Recognition of a GIY-YIG nuclease family protein by a nanobody

The target was a GIY-YIG nuclease family protein from Gammaproteobacteria, or possibly one domain of it: MPYFVYQITEPRQLELLQQFDSYKQARELARGKRAELGVNSAIQVRMIFARNNAEAEKLLSTPREERYIDEG

The starting nanobody had the sequence: QVQLQESGGGLVQAGGSLRVSCAASGRSLDNYVRAWFRQAPGKEREFLAAMVGDEVLEYGDSVRGRFTISRDYAKNSVDLQLDGLRPEDTAVYYCAAVLIWDSVITTGEYDYWGQGTQVTVSS

Computed backbone of the complex, before any changes:
Amino acid sequence: MPYFVYQITEPRQLELLQQFDSYKQARELARGKRAELGVNSAIQVRMIFARNNAEAEKLLSTPREERYIDEG
Amino acid sequence: QVQLQESGGGLVQAGGSLRVSCAASGRSLDNYVRAWFRQAPGKEREFLAAMVGDEVLEYGDSVRGRFTISRDYAKNSVDLQLDGLRPEDTAVYYCAAVLIWDSVITTGEYDYWGQGTQVTVSS
Repeated sequence: MPYFVYQITEPRQLELLQQFDSYKQARELARGKRAELGVNSAIQVRMIFARNNAEAEKLLSTPREERYIDEG
Repeated sequence: QVQLQESGGGLVQAGGSLRVSCAASGRSLDNYVRAWFRQAPGKEREFLAAMVGDEVLEYGDSVRGRFTISRDYAKNSVDLQLDGLRPEDTAVYYCAAVLIWDSVITTGEYDYWGQGTQVTVSS
């Protein structure tokens, strides 16, 4: 199963940057893209492990908007 | 609904070994990163290891070379083999899971957690 690296912009637009068979390559792309974007909070970079792009997009279509919405 | 349950903790002498297991129930976790953390008294939760599918993603620096994360398909579990144990490895060991991530080493990234299993290493 490949690793998919997505760029997510507001309002919730998904752009596939690249897919990789290697975690290390996916991580390197994601880190490079975050460094290129800087501290701009409007754009997020996320990884997902899925069988194909269709499965990845299906899983991403049920996102939790913030992992740190912490009151519970 | 995803539920994680750790097992295999206990008391062991320094230099000894233990295997802790994380069973998952509910839905399939084939797409999920599965990770192990630990928390010693008075300390923050520490990243130990993570994997997804059959690939090991990362090991924490303090445990590299001593701990081994692996998948047990027969038990549908993700296990952590703890070798060369020291008294400072005494902690509650937690497993965790996440589907969509930025960093596997950050505790706040994980959506699901087990209740923990105590590992105590005596001198």

The site combined strands and helices. The target's strand residues Tyr3, Met47, Ile48 and Phe49 offered a largely nonpolar surface, met by the binder's Val52 and Leu57 in CDR2 and Ile100 and Trp101 in CDR3. Around it lay the target's Tyr23, Leu59, Leu60 and several arginines. Residues are numbered sequentially along each chain, without an antibody numbering scheme.

All structures were predicted, and all changes in binding were computed from them rather than measured. Each variant was made from and compared with the working design, the best so far, and substitutions were carried forward only where stated.

With E109Q in CDR3, predicted binding was essentially unchanged. Neither glutamate nor glutamine made a steady contact with the target, so the charge seemed to matter little here.

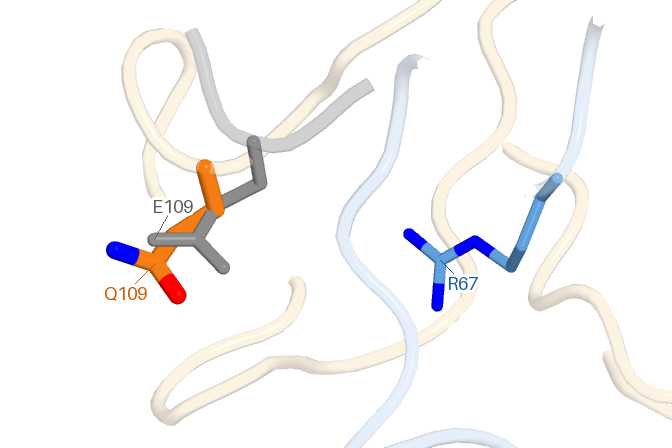
The binder's E109Q near the target's Arg67, with the old side chain gray, the new one orange and target residues blue. The close-ups each come from a single predicted structure, whose polar contacts are dashed; the text counts only contacts that most of the models share.

The CDR3 variant Y110L was predicted to bind more weakly. Tyrosine had no steady target contact, and leucine only grazed the target's Arg64. Elsewhere, the binder's Trp101 left the target's Tyr3 for Tyr23 and stopped packing on Met47, suggesting that Tyr110 helped hold the loop in position.

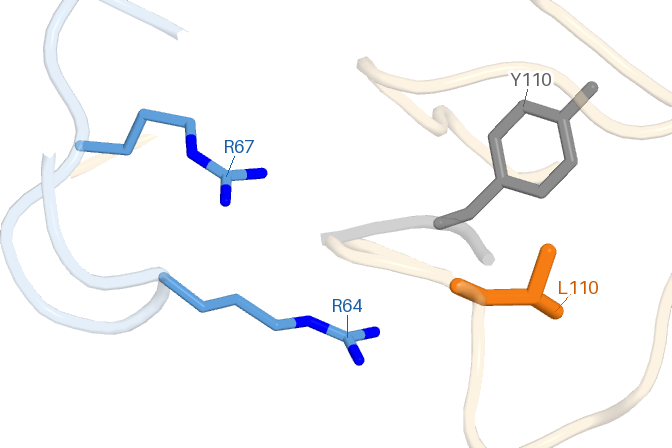
The binder's Y110L with the target's Arg64 and Arg67.

D54G in CDR2 left predicted affinity about the same. The position made no lasting contact before or after, and the side chain appeared dispensable.

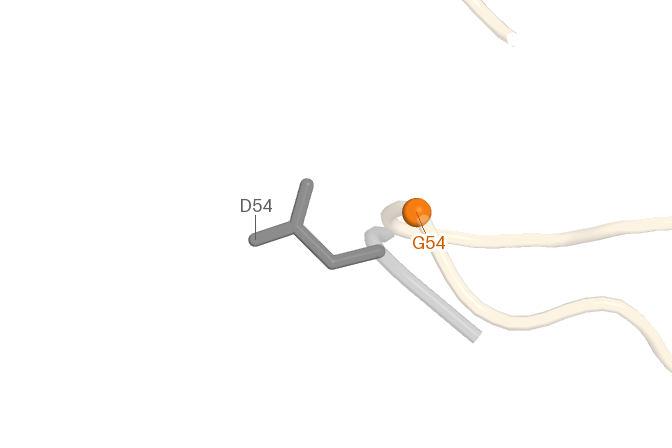
The binder's D54G, with no target residue close enough to be drawn.

When N31L, L57I, I100T and E109I were combined, the modelled interaction got much weaker. In CDR1, the binder's Asn31 had hydrogen-bonded to the target's Glu55 and Phe49 backbone, whereas leucine could only pack on Phe49. The binder's Ile57 lost the target's Tyr3 and Thr100 lost Arg46, although Ile109 gained a backbone hydrogen bond to Arg64. No single substitution could be blamed.

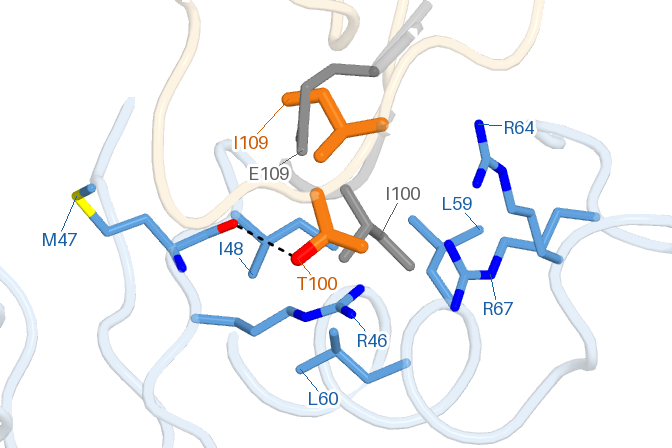
The binder's I100T and E109I with target residues including Arg46, Ile48, Leu60 and Arg64.

Predicted affinity decreased with V104F in CDR3. Valine had only brushed the target's Tyr23, and phenylalanine packed against it. However, the binder's Glu58 lost its hydrogen bond and packing with that tyrosine and its salt bridge to the target's Arg27. The ring appeared to displace a more valuable partner.

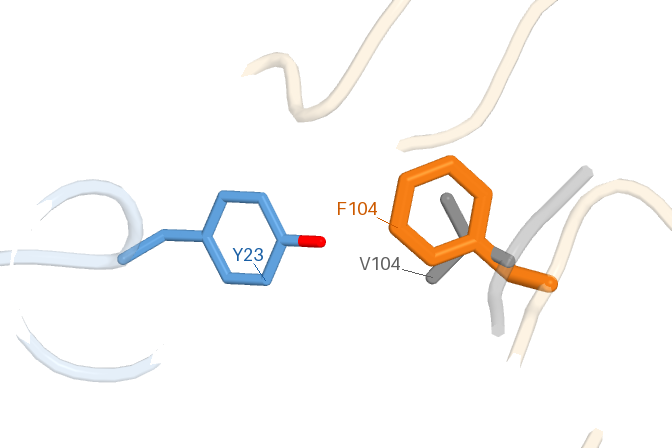
The binder's V104F beside the target's Tyr23.

V52P reduced predicted binding. Valine had rested on the target's Tyr3 and Phe49, while proline lay against Tyr23 instead, and the binder's Asp102 lost its salt bridge to the target's Arg46. Proline restricts the backbone and lacks an amide hydrogen, which may have disturbed how CDR2 sat on the aromatic surface.

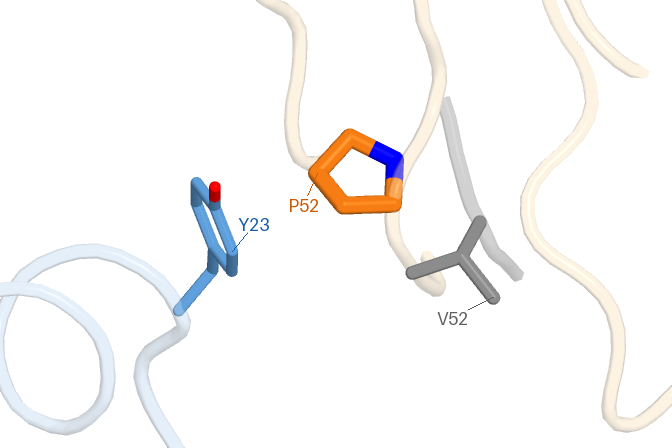
The binder's V52P with the target's Tyr23, the old binder laid onto the new pose.

A variant carrying N31I, G53M, W101L and T106M was predicted to bind far more weakly. The binder's Ile31 and Met53 both packed on the target's Phe49, but the hydrogen bonds of Asn31 were gone, and Met106 found no partner. The binder's Leu101 kept the backbone hydrogen bond to the target's Met47 yet no longer reached Ile48. Lost polar contacts and a smaller central side chain could both have contributed.

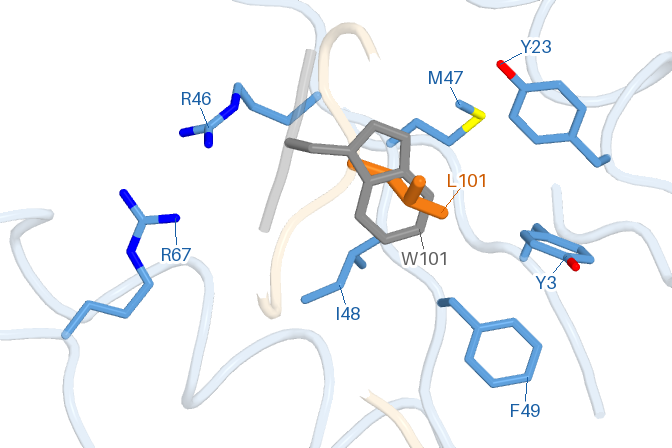
The binder's W101L among target residues including Tyr3, Met47, Ile48 and Phe49.

With D102P in CDR3, the modelled interaction got stronger. Aspartate had formed salt bridges with the target's Arg34 and Arg46, whereas proline made only glancing contact with Val45, Arg46 and Met47. The binder's neighboring Ser103 now packed on the target's Ala30 and hydrogen-bonded through its backbone to Arg31. Proline may have favored a loop shape worth more than the ion pairs, which often contribute little when exposed to water. D102P entered the working design.

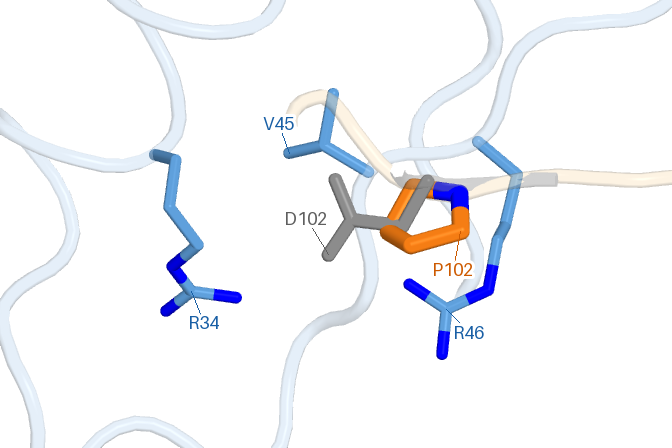
The binder's D102P with the target's Arg34, Val45 and Arg46.

Together, R27H, E55Y, W101M and S103Q greatly reduced predicted binding. The complex could not be modelled with confidence, so the new contacts were unknown. The binder's Arg27 had had no steady partner, but its Glu55 had hydrogen-bonded to the target's Tyr3, Trp101 had covered the strand surface, and Ser103 had met the target's Ala30 and Arg31.

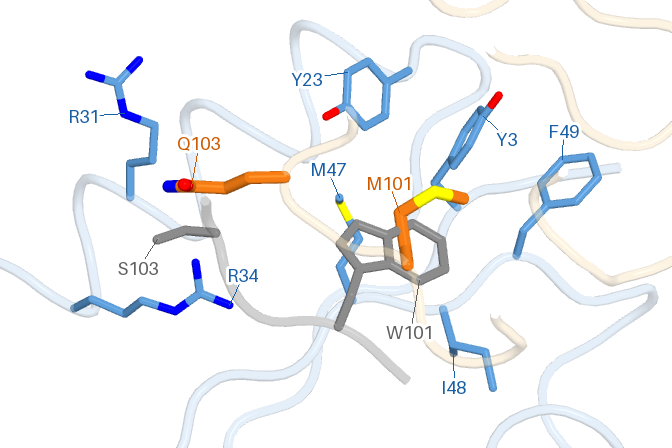
The binder's W101M and S103Q with target residues including Tyr3, Arg31, Met47 and Phe49.

Predicted affinity increased with V104E. Valine had scarcely reached the target's Arg31, and glutamate formed a salt bridge with it, although the binder's Glu58 and Ser103 gave up their polar contacts to that arginine. A flexible acid seemed to suit this basic helix better than the phenylalanine tried earlier. V104E was kept.

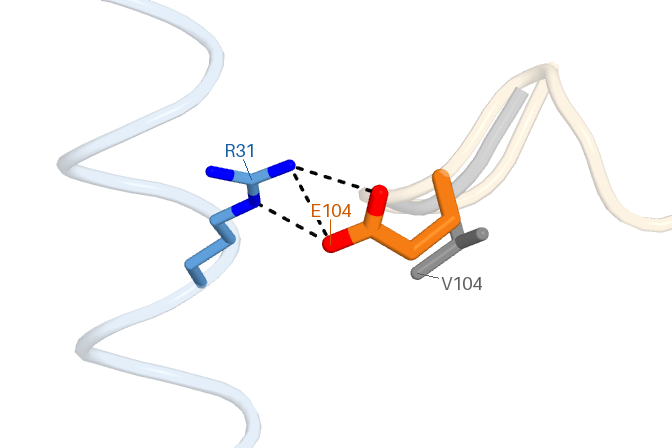
The binder's V104E beside the target's Arg31.

The combination of D30G, V52E, S103D and E104D made the modelled interaction far weaker. No reliable arrangement of the complex emerged. The variant put a charge where the binder's Val52 had met the target's Tyr3 and Phe49, and shortened the acid that paired with the target's Arg31. Either could have been costly, but neither was isolated.

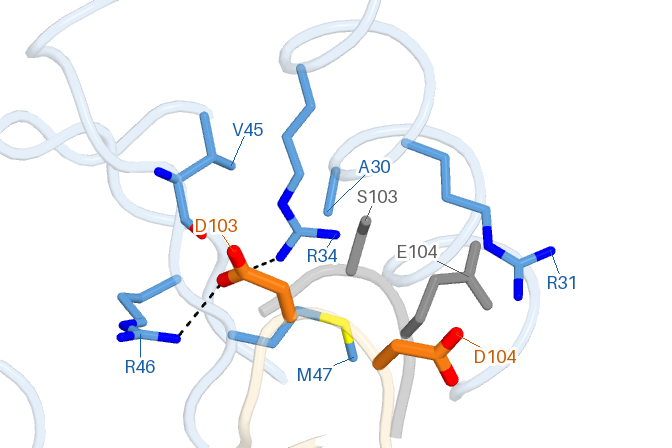
The binder's S103D and E104D with target residues including Ala30, Arg31 and Arg34.

W101Y caused a large decrease in predicted affinity. Tyrosine preserved the backbone hydrogen bond to the target's Met47 and the packing on Met47 and Ile48, but lost Tyr3 and Phe49. The broad indole of tryptophan apparently spanned a surface that a smaller ring could not, consistent with the earlier variants containing leucine or methionine here.

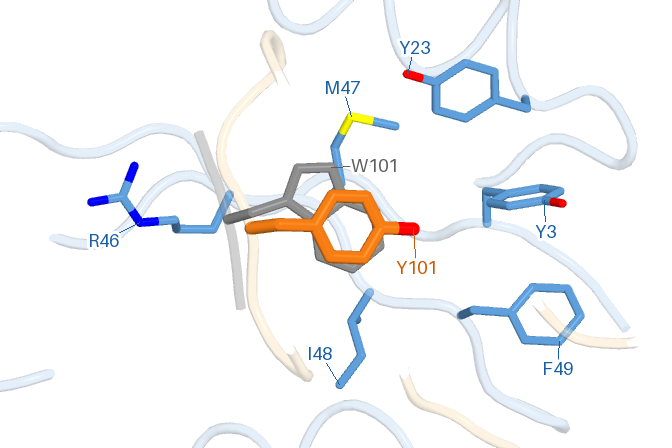
The binder's W101Y among target residues including Tyr3, Met47, Ile48 and Phe49.

The E58D variant in CDR2 was predicted to bind more weakly. Glutamate had packed on and hydrogen-bonded to the target's Tyr23 while pairing with its Arg27, and aspartate made only marginal contact with that arginine. The charge was the same, so the lost reach probably accounted for the result.

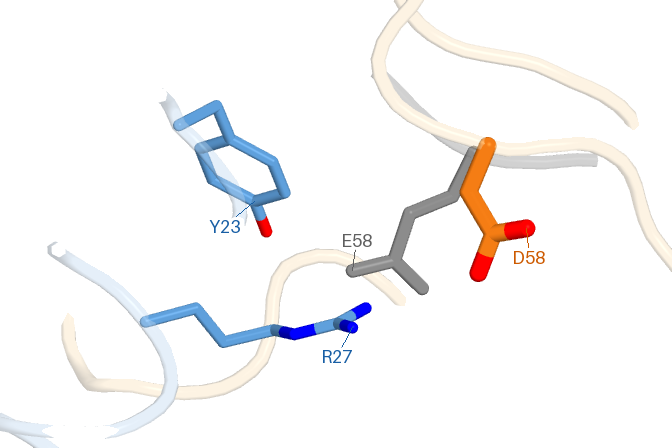
The binder's E58D with the target's Tyr23 and Arg27.

When R27L, S28T, N31R and V52L were introduced together, predicted binding improved. CDR1 now engaged the target's C-terminal tail. The binder's Leu27 packed on Tyr68 and Asp70, its Thr28 grazed Glu71, and its Tyr32 hydrogen-bonded to the Ile69 backbone. The binder's Arg31 traded the hydrogen bonds of asparagine for salt bridges to the target's Glu55 and Glu71 and packing on Met1 and Ile69, despite the like charge of the target's Arg51 nearby.

The binder's Leu52 kept the target's Phe49 but lost Tyr3, and Trp101 no longer packed on Phe49. The added contacts with the tail plausibly outweighed such losses, though credit could not be divided among the substitutions. All four joined the working design.

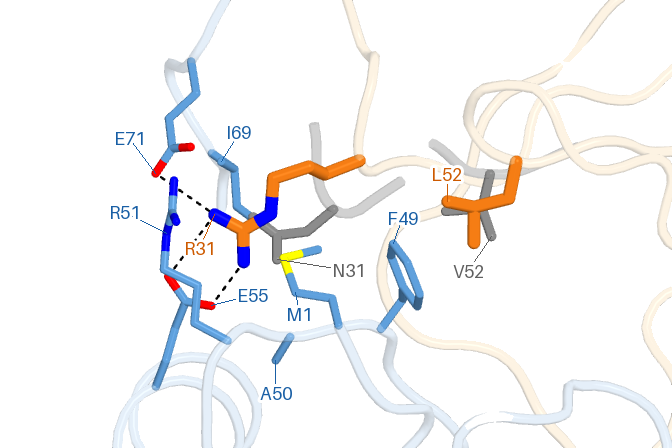
The binder's N31R and V52L with target residues including Phe49, Arg51, Glu55, Ile69 and Glu71.

With Y32A in CDR1, the modelled interaction got weaker. Alanine could not supply the hydrogen bond to the target's Ile69 backbone, and the binder's Leu27 also lost Tyr68 and Asp70. The tyrosine seemed to help hold the tail against CDR1.

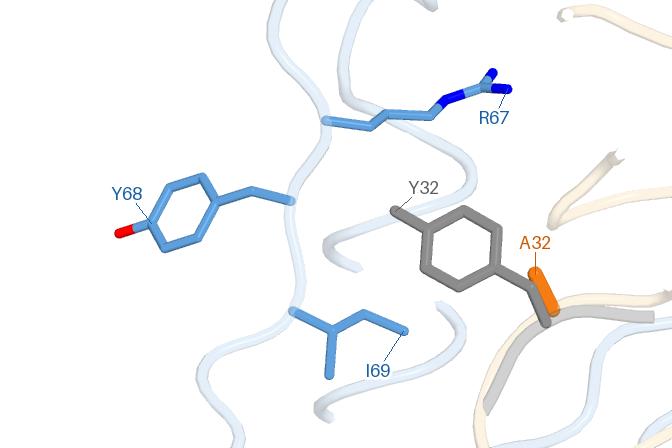
The binder's Y32A with the target's Arg67, Tyr68 and Ile69.

Predicted affinity fell sharply with I105S in CDR3. Isoleucine had only skimmed the target's Tyr23 and serine made no steady contact, which hardly explained so large an effect. The binder's Trp101 lost the target's Ile48 and its Leu27 lost Tyr68, so the isoleucine may have supported the binding loops from within.

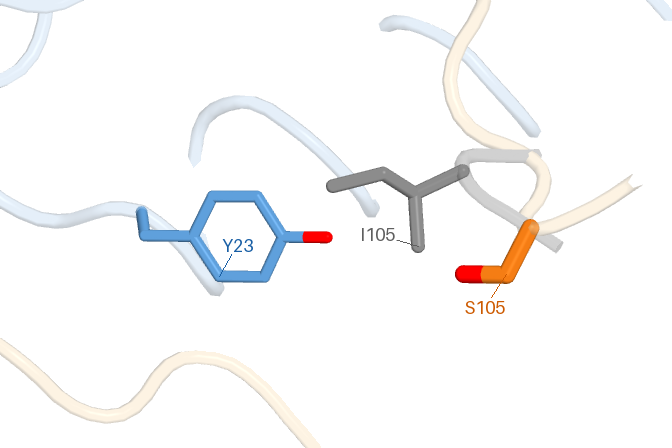
The binder's I105S near the target's Tyr23.

Predicted binding was about the same with D30S in CDR1. Aspartate had no steady partner, and serine came only into fleeting contact with the target's Glu71. Removing an acid near the acidic tail brought no evident benefit.

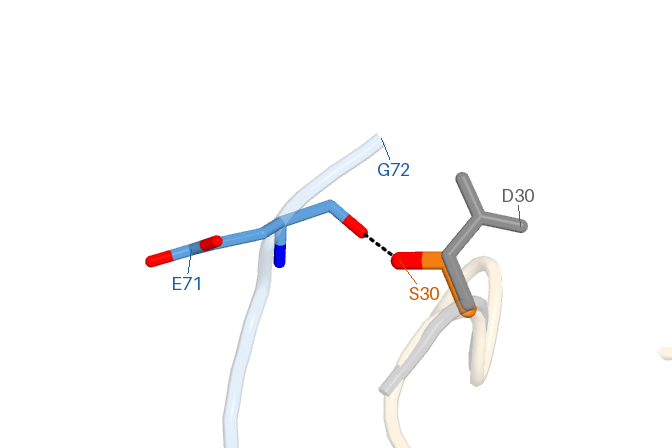
The binder's D30S with the target's Glu71 and Gly72.

E58G was predicted to bind much more weakly. Glycine lost all the contacts of glutamate with the target's Tyr23 and Arg27. The binder's Glu104 picked up a salt bridge to that arginine, apparently without making up the loss. As with aspartate, the result suggested that this position needed both length and a carboxylate.

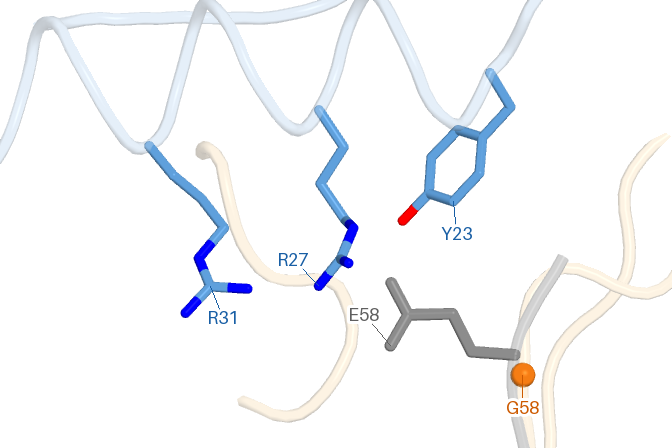
The binder's E58G with the target's Tyr23, Arg27 and Arg31.

L27R, R31I, L52I and I105V together greatly decreased predicted affinity. The binder's Arg27 only brushed the tail, its Ile31 packed on the target's Phe49 in place of the salt bridges, and its Tyr32 lost the hydrogen bond to Ile69. The binder's Ile52 regained the target's Tyr3, and Val105 still grazed Tyr23. Release of the tail was a likely cause, though the individual effects were unresolved.

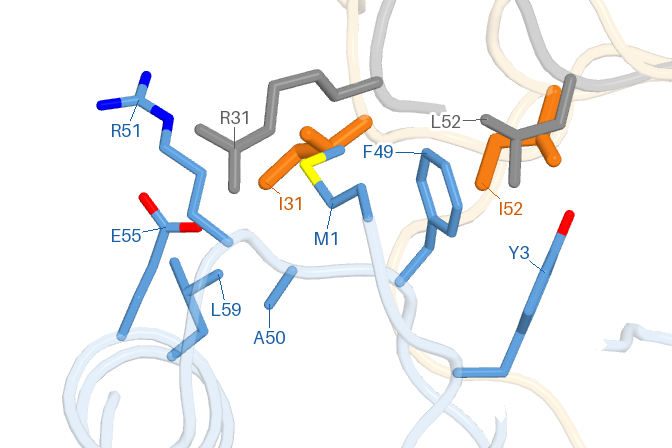
The binder's R31I and L52I with target residues including Tyr3, Phe49 and Glu55.

The best design overall carried R27L, S28T, N31R, V52L, D102P and V104E. Its interface was modelled with confidence, and it was predicted to bind much more tightly than the starting nanobody.

Its sequence was: QVQLQESGGGLVQAGGSLRVSCAASGLTLDRYVRAWFRQAPGKEREFLAAMLGDEVLEYGDSVRGRFTISRDYAKNSVDLQLDGLRPEDTAVYYCAAVLIWPSEITTGEYDYWGQGTQVTVSS

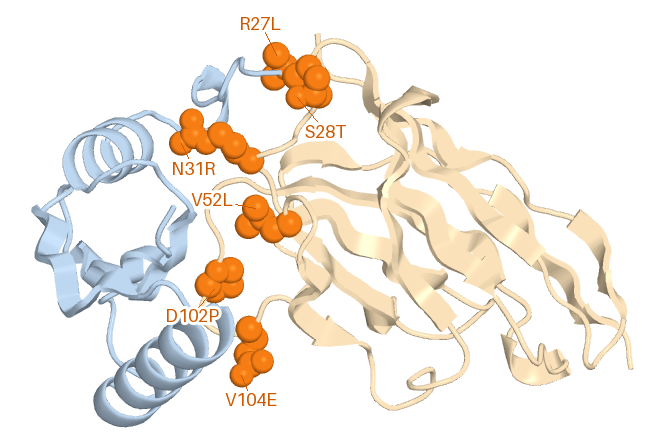
The whole final complex, with the target pale blue, the binder pale orange and the side chains that differ from the start as orange spheres.

For this target, the predictions favored a nonpolar center with well-placed charges around it. At the center, the binder's Trp101 covered the target's Tyr3, Met47 and Ile48 and paired with the Met47 backbone, flanked by aliphatic side chains at binder positions 52, 99 and 100. Along the target's basic helix, they favored glutamate at binder position 58 for Tyr23 and Arg27, and at 104 for Arg31. The target's tail was met by the binder's Leu27, Arg31 and Tyr32, of which only the tyrosine was tested alone. The binder's Pro102, Ile105 and Tyr110 seemed to matter mainly for loop shape.

The predictions argued against a smaller side chain at binder positions 32, 58, 101, 105 or 110, proline at 52 and a bulky ring at 104. Every variant with an aliphatic residue at 31 also fared poorly, though always alongside other substitutions. Binder positions 30, 54 and 109 tolerated the single substitutions tried, with no predicted gain.